Mutating a nanobody against a plant cysteine proteinase inhibitor

The target was cysteine proteinase inhibitor 1-like from Impatiens glandulifera.

Target sequence: MASQIHHHSKQFILIVLMFSLFYFTVDSTSRVGWSPISNPNKPKFVVIGKFAVSEHNTEAKTNLTFVNVVKGDIEVTDGAVTVTEYRLVIAAKDGGVVSNYKVLVSEEGEFQLRKLSYFTKL

Starting nanobody, numbered sequentially along the chain: EVQLVESGGGVVQPGGSLRLSCAASGFTFDTFLMYWYRQAAGIERELIAAILFSGGGSYVDSVKGRFTISRDNSENTMYLQMNSLRAEDTGLYYCARPDPESDSTDSDGSYIWGQGTLVTVSS

Backbone model:
């Protein structure tokens, strides 16, 4: 009995759902959600990547050196306080060897609070 | 194993109140932003609130002033206090955590979800 139940389905909405799914697929690019970053070199993403390496070094007592952001995506939740999730692949150097790392950094407000919640070598 | 378990749903009259809980396990709770979503019949899950690190919440307009999100990091639990409930608040309520290992860009695939707790507002 550990199934996730995601059903509010009623048979009468089959036709409405089909039209709604059609319109959602046509408009899916306009909805707020996780968006791939097109330019990993933007200063903001570099700042987030450097933050991730710095926090990881403190937590894990390592000496990684940030190299660059490779790719990633973000999600912005607008409200009274903006919340941004950064899901990045970054490159960092460890003793002369460059490796890629998957990271998750969350940012609350305009540069007020950032936390690193995930940092794993790929 | 990462798990999110919602509870506290039930049947309530319009104008009533409910408090939902999201018990979290398998991860470092206090480093993640957490979210409440709801799903009414026939529509996609919609974001309703995000818990801030500062201890406050960010809310969509339809629930602002009526719902309060909070977290207790010592109990690994997030809460949603729902007041002044309306019929349109009926739905399945989910807590959610970002999934850093997912490659999906849509919300359903980008988060780890609980099973949901049902809230029914009816007279």

All structures and effects on binding described here were computed rather than measured.

The first step was F53P/Y111R. The binder's Phe53, in CDR2, lay against target Ser106, Glu108, Leu113 and Lys115, while Tyr111, in CDR3, touched target Trp34 and hydrogen-bonded to Glu75. The variant was predicted to bind about as well, so the starting design remained the incumbent, or best so far. In a shifted pose, Pro53 kept only Lys115, a loss perhaps offset by a salt bridge from Arg111 to Glu75.

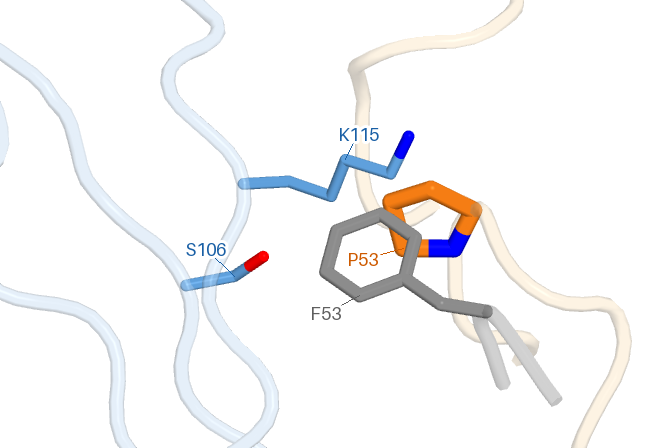
F53P near target Ser106 and Lys115, with the old binder overlaid on the new pose, the old side chain gray, the new orange and target residues blue. Throughout, dashed lines are the polar contacts of just the one model drawn; a bond that most other predictions lack is treated as absent in the text.

S102Y changed a CDR3 serine whose backbone hydrogen-bonded to target Arg87. In this binder, it reduced predicted binding. Tyr102 rested against Arg87, but the pose moved and neighboring polar links to target Arg87 and Lys102 disappeared, suggesting that the ring disturbed the loop.

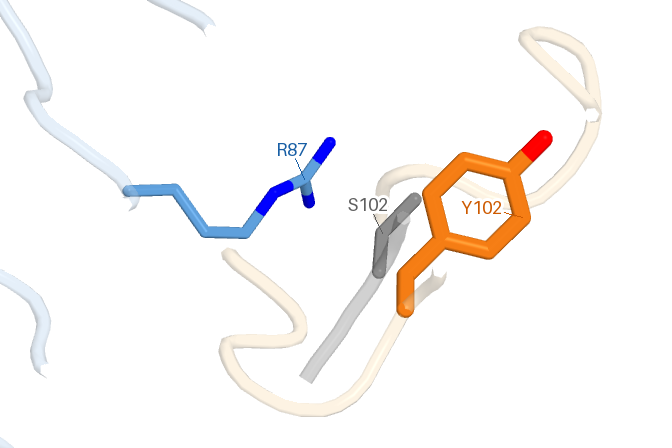
S102Y beside target Arg87.

T31Q/E101I altered CDR1's Thr31, which touched target Ser117, and CDR3's Glu101, which hydrogen-bonded to target Tyr118. Once both were made, the modelled interaction was about as strong as the incumbent's. Each new residue still touched its partner, so the hydrogen bond that isoleucine gave up seemed dispensable.

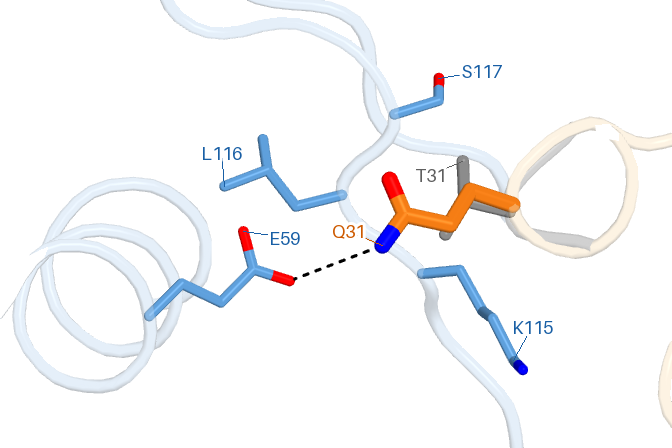
T31Q near target Glu59, Lys115, Leu116 and Ser117.

Next came S58N/D103E. Ser58, in CDR2, hydrogen-bonded to the backbone of target Val81, and Asp103, in CDR3, formed a salt bridge with target Lys102. Tighter binding was computed, and the pair entered the incumbent. Glu103 kept the bridge, while Asn58 touched target Gly79 and bonded to the backbones of Ala80 and Val81. The amide's longer reach probably suited this target loop, though neither mutation was tested alone.

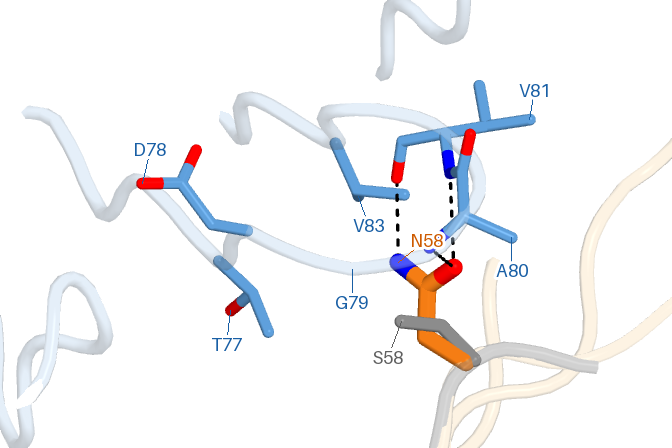
S58N near target Gly79, Ala80 and Val81, with the old binder overlaid on the new pose.

E103R/Y111H replaced the CDR3 partners of target Lys102 and Glu75. This variant was predicted to bind worse. Arg103 only grazed target Arg87, and His111 scarcely reached target Trp34 and Glu75. A positive charge near basic residues, the lost polar bonds, or both could have been responsible.

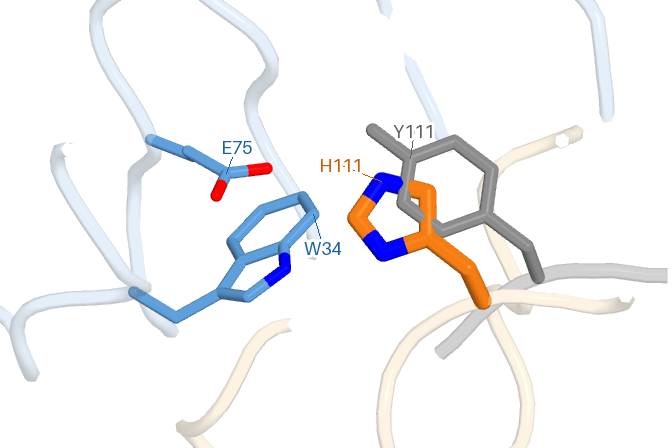
Y111H near target Trp34 and Glu75.

T31E/N58M changed the binder's contacts with target Ser117 and the Gly79 loop. In this binder, the pair left predicted binding essentially unaltered. Glu31 still touched Ser117 but sat near the like-charged target Glu59. Met58 exchanged hydrogen bonds for packing against target Thr77, Val81 and Val83, so gains and losses may have cancelled.

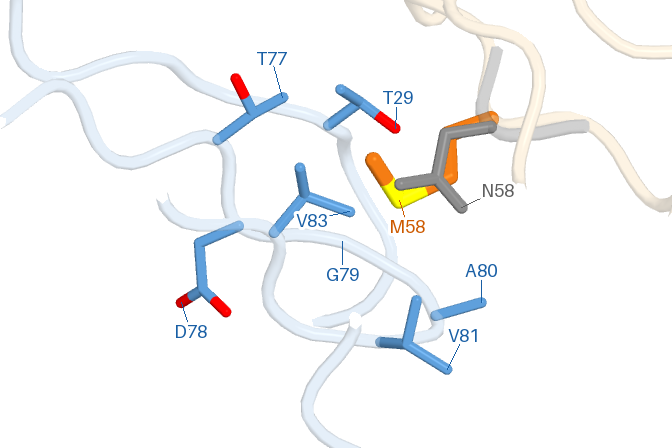
N58M near target Thr77, Val81 and Val83.

S107L/D108L altered CDR3, where Ser107 merely brushed target Val32 and Gly33 and Asp108 had no stable partner. With these mutations, the predicted interaction was strengthened, and both were carried forward. Neither leucine held a lasting target contact, although binder Ser110 gained a hydrogen bond to target Trp34. Direct contacts did not explain the improvement; an effect on loop shape was one possibility.

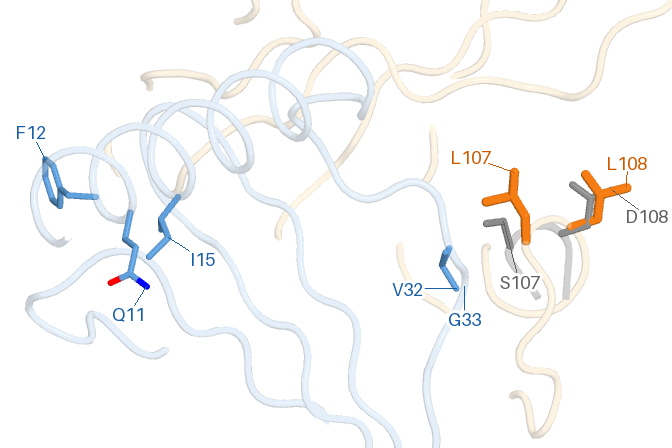
S107L/D108L with target Gln11, Phe12, Ile15, Val32 and Gly33.

F32L/N58L replaced CDR1's Phe32, which rested on target Leu104 and Ser117, and the binder's Asn58 at the target's Gly79 loop. Much weaker binding was computed, and no reliable pose emerged. Leucine offers neither an aromatic face nor side-chain hydrogen bonds, and either loss might have mattered.

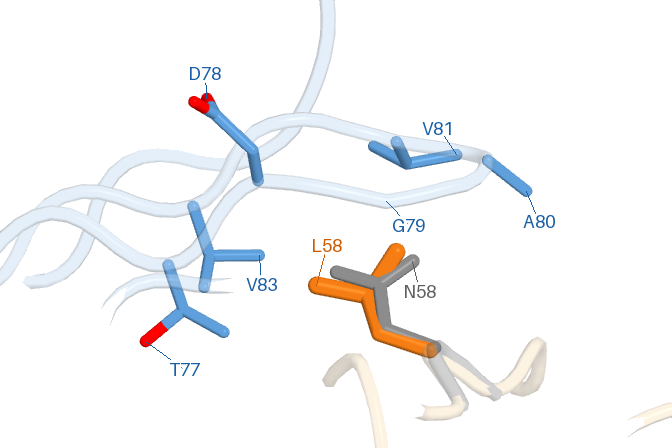
N58L overlaid on the earlier pose, near target Gly79, Ala80 and Val81.

L33V shortened a CDR1 residue touching target Val83, Glu85 and Ser106. The variant was expected to bind about as well and was not retained. Val33 reached only Val83, suggesting that this hydrophobic contact sufficed.

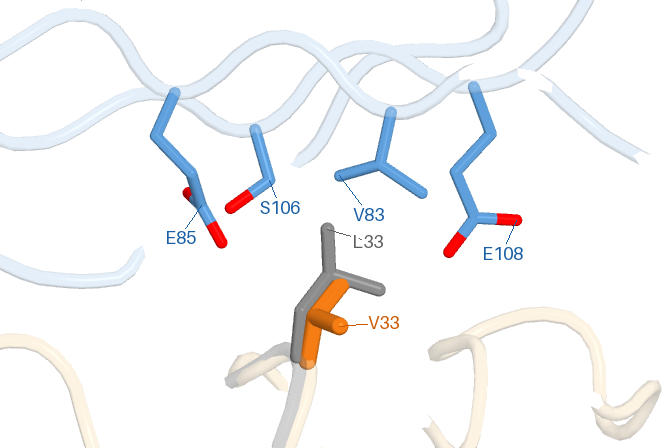
L33V near target Val83, Glu85, Ser106 and Glu108.

S54K replaced a CDR2 serine hydrogen-bonded to target Glu108. In this binder, it made little difference to predicted binding, and the incumbent stood. Lys54 leaned on target Leu113 instead of pairing with the glutamate, apparently an even trade.

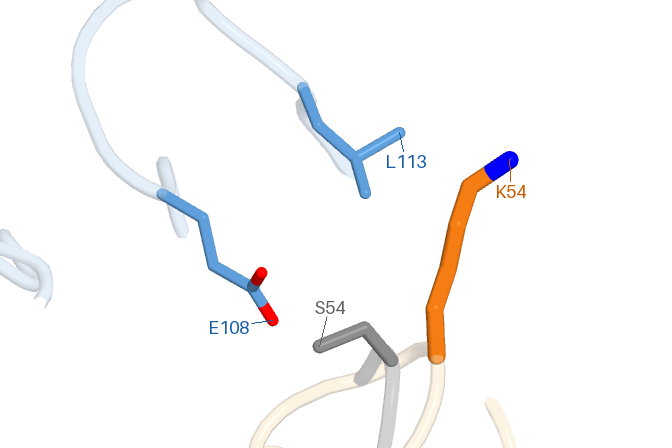
S54K near target Glu108 and Leu113.

S110L changed the CDR3 serine that both touched and hydrogen-bonded to target Trp34. Once it was made, the modelled interaction was severely undermined. Leu110 still met Trp34 but could not form the bond. The missing hydroxyl or the added bulk was the likely cause.

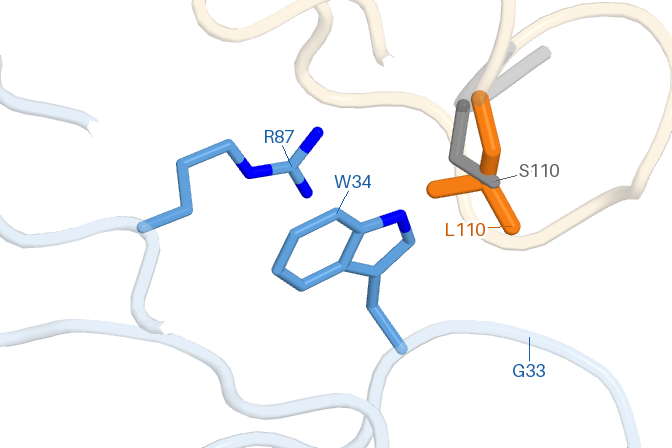
S110L near target Gly33, Trp34 and Arg87.

S102N/S110T changed the binder serines facing target Arg87 and Trp34, respectively. The computed result was far weaker binding. Asn102 kept its backbone bond, but Thr110 touched Trp34 without hydrogen bonding. Since threonine also carries a hydroxyl, size or branching may have mattered, though Asn102 could have contributed.

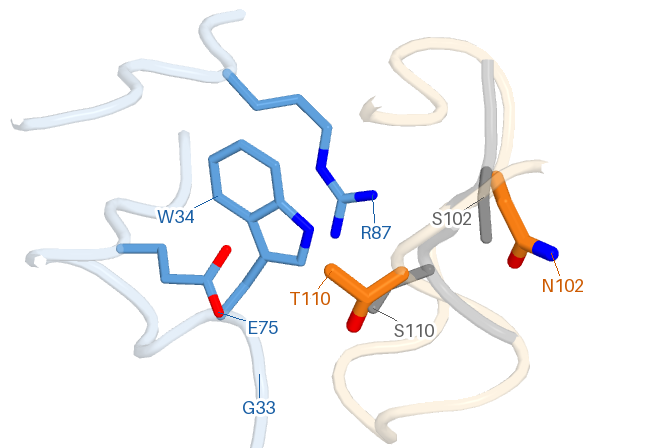
S102N/S110T near target Gly33, Trp34, Glu75 and Arg87.

S102D/S110V replaced the same partners of target Arg87 and Trp34. This variant was predicted to bind far worse. Asp102 retained the backbone bond, Val110 only packed against Trp34, and binder Thr105 lost its packing on that residue. This again fitted crowding at position 110, without isolating it.

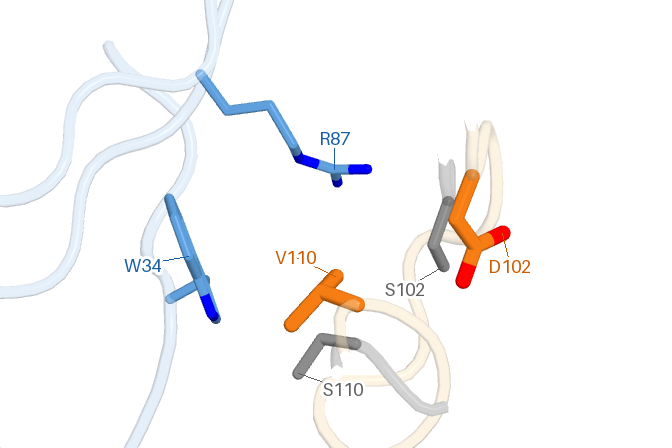
S102D/S110V near target Trp34 and Arg87.

L33D/T105I altered the binder's Leu33, beside target Val83, Glu85 and Ser106, and CDR3's Thr105, which held target Trp34 through packing and a backbone hydrogen bond. In this binder, the pair sharply reduced predicted binding, leaving no trustworthy pose. Aspartate probably sat poorly between a hydrophobic residue and another acid, but the isoleucine may also have hurt.

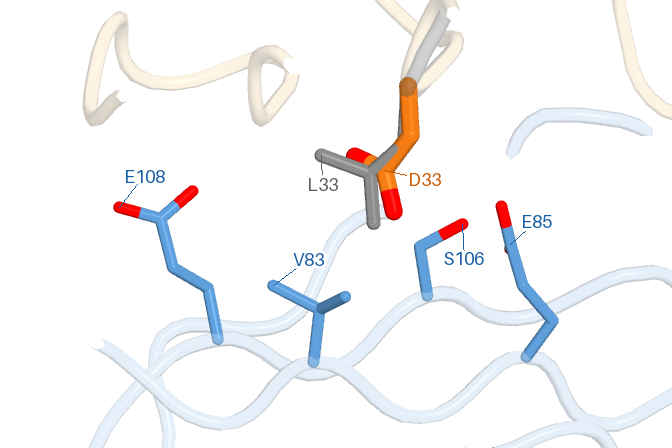
L33D overlaid on the earlier pose, near target Val83, Glu85, Ser106 and Glu108.

N58S/S102D changed the binder residues bonded to the target's Gly79 loop and Arg87. With both in place, the predicted interaction was greatly weakened. The pose shifted, Ser58 held only target Val81, and binder Glu103 lost its salt bridge, although Asp102 kept its backbone bond. A looser hold on the target loop and a perturbed CDR3 were both plausible causes.

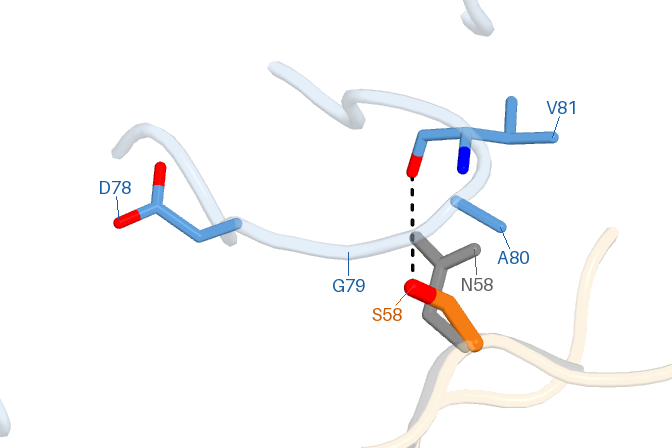
N58S near target Asp78, Gly79, Ala80 and Val81, with the old binder overlaid on the new pose.

Y111N replaced the CDR3 tyrosine that touched and hydrogen-bonded to target Glu75. Tighter binding was computed, making this the incumbent. Asn111 bonded to target Arg31, binder Tyr35 bonded to target Thr77, and framework Leu47 met target Thr29 and Ser30. The smaller side chain may have let the target's Arg31 loop settle closer. Binder Ser110 lost its bond to target Trp34, suggesting that the earlier losses involving that serine owed more to bulk than to the bond.

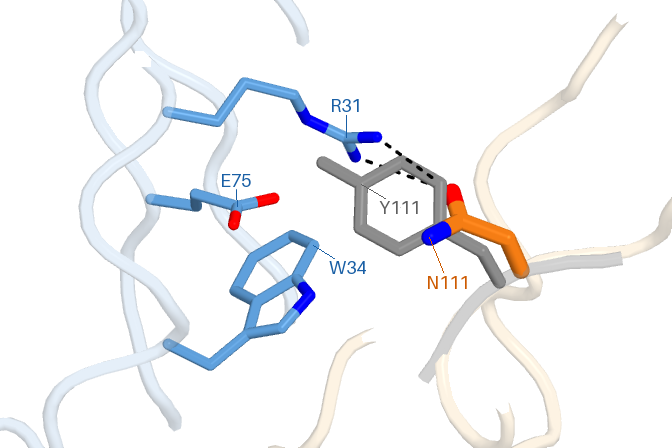
Y111N near target Arg31, Trp34 and Glu75.

The best design overall carried S58N/D103E/S107L/D108L/Y111N and was predicted to bind far better than the start, with a confidently modelled interface.

Final sequence: EVQLVESGGGVVQPGGSLRLSCAASGFTFDTFLMYWYRQAAGIERELIAAILFSGGGNYVDSVKGRFTISRDNSENTMYLQMNSLRAEDTGLYYCARPDPESESTDLLGSNIWGQGTLVTVSS

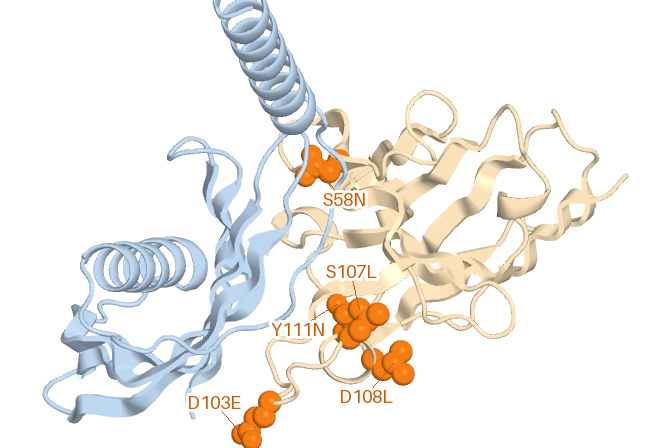
The final complex, with the target pale blue, the binder pale orange and side chains differing from the start as orange spheres.

The predictions favored a binder that covered the target's strands with hydrophobic side chains: Phe32 on target Leu104, leucine or valine at 33 on target Val83, and Phe53 near target Leu113. Around these, they favored amides that reached target loops, with Asn58 bonding to the backbones of Ala80 and Val81 and Asn111 to Arg31. CDR3 held target Arg87 and Lys102 through its backbone, and fared best with small serines at 102 and 110 and leucines at 107 and 108.

The predictions argued most directly against bulky residues at binder positions 102 and 110. On the weaker evidence of paired mutations, they also disfavored an acid at 33, a positive charge at 103 and removal of the aromatic ring at 32.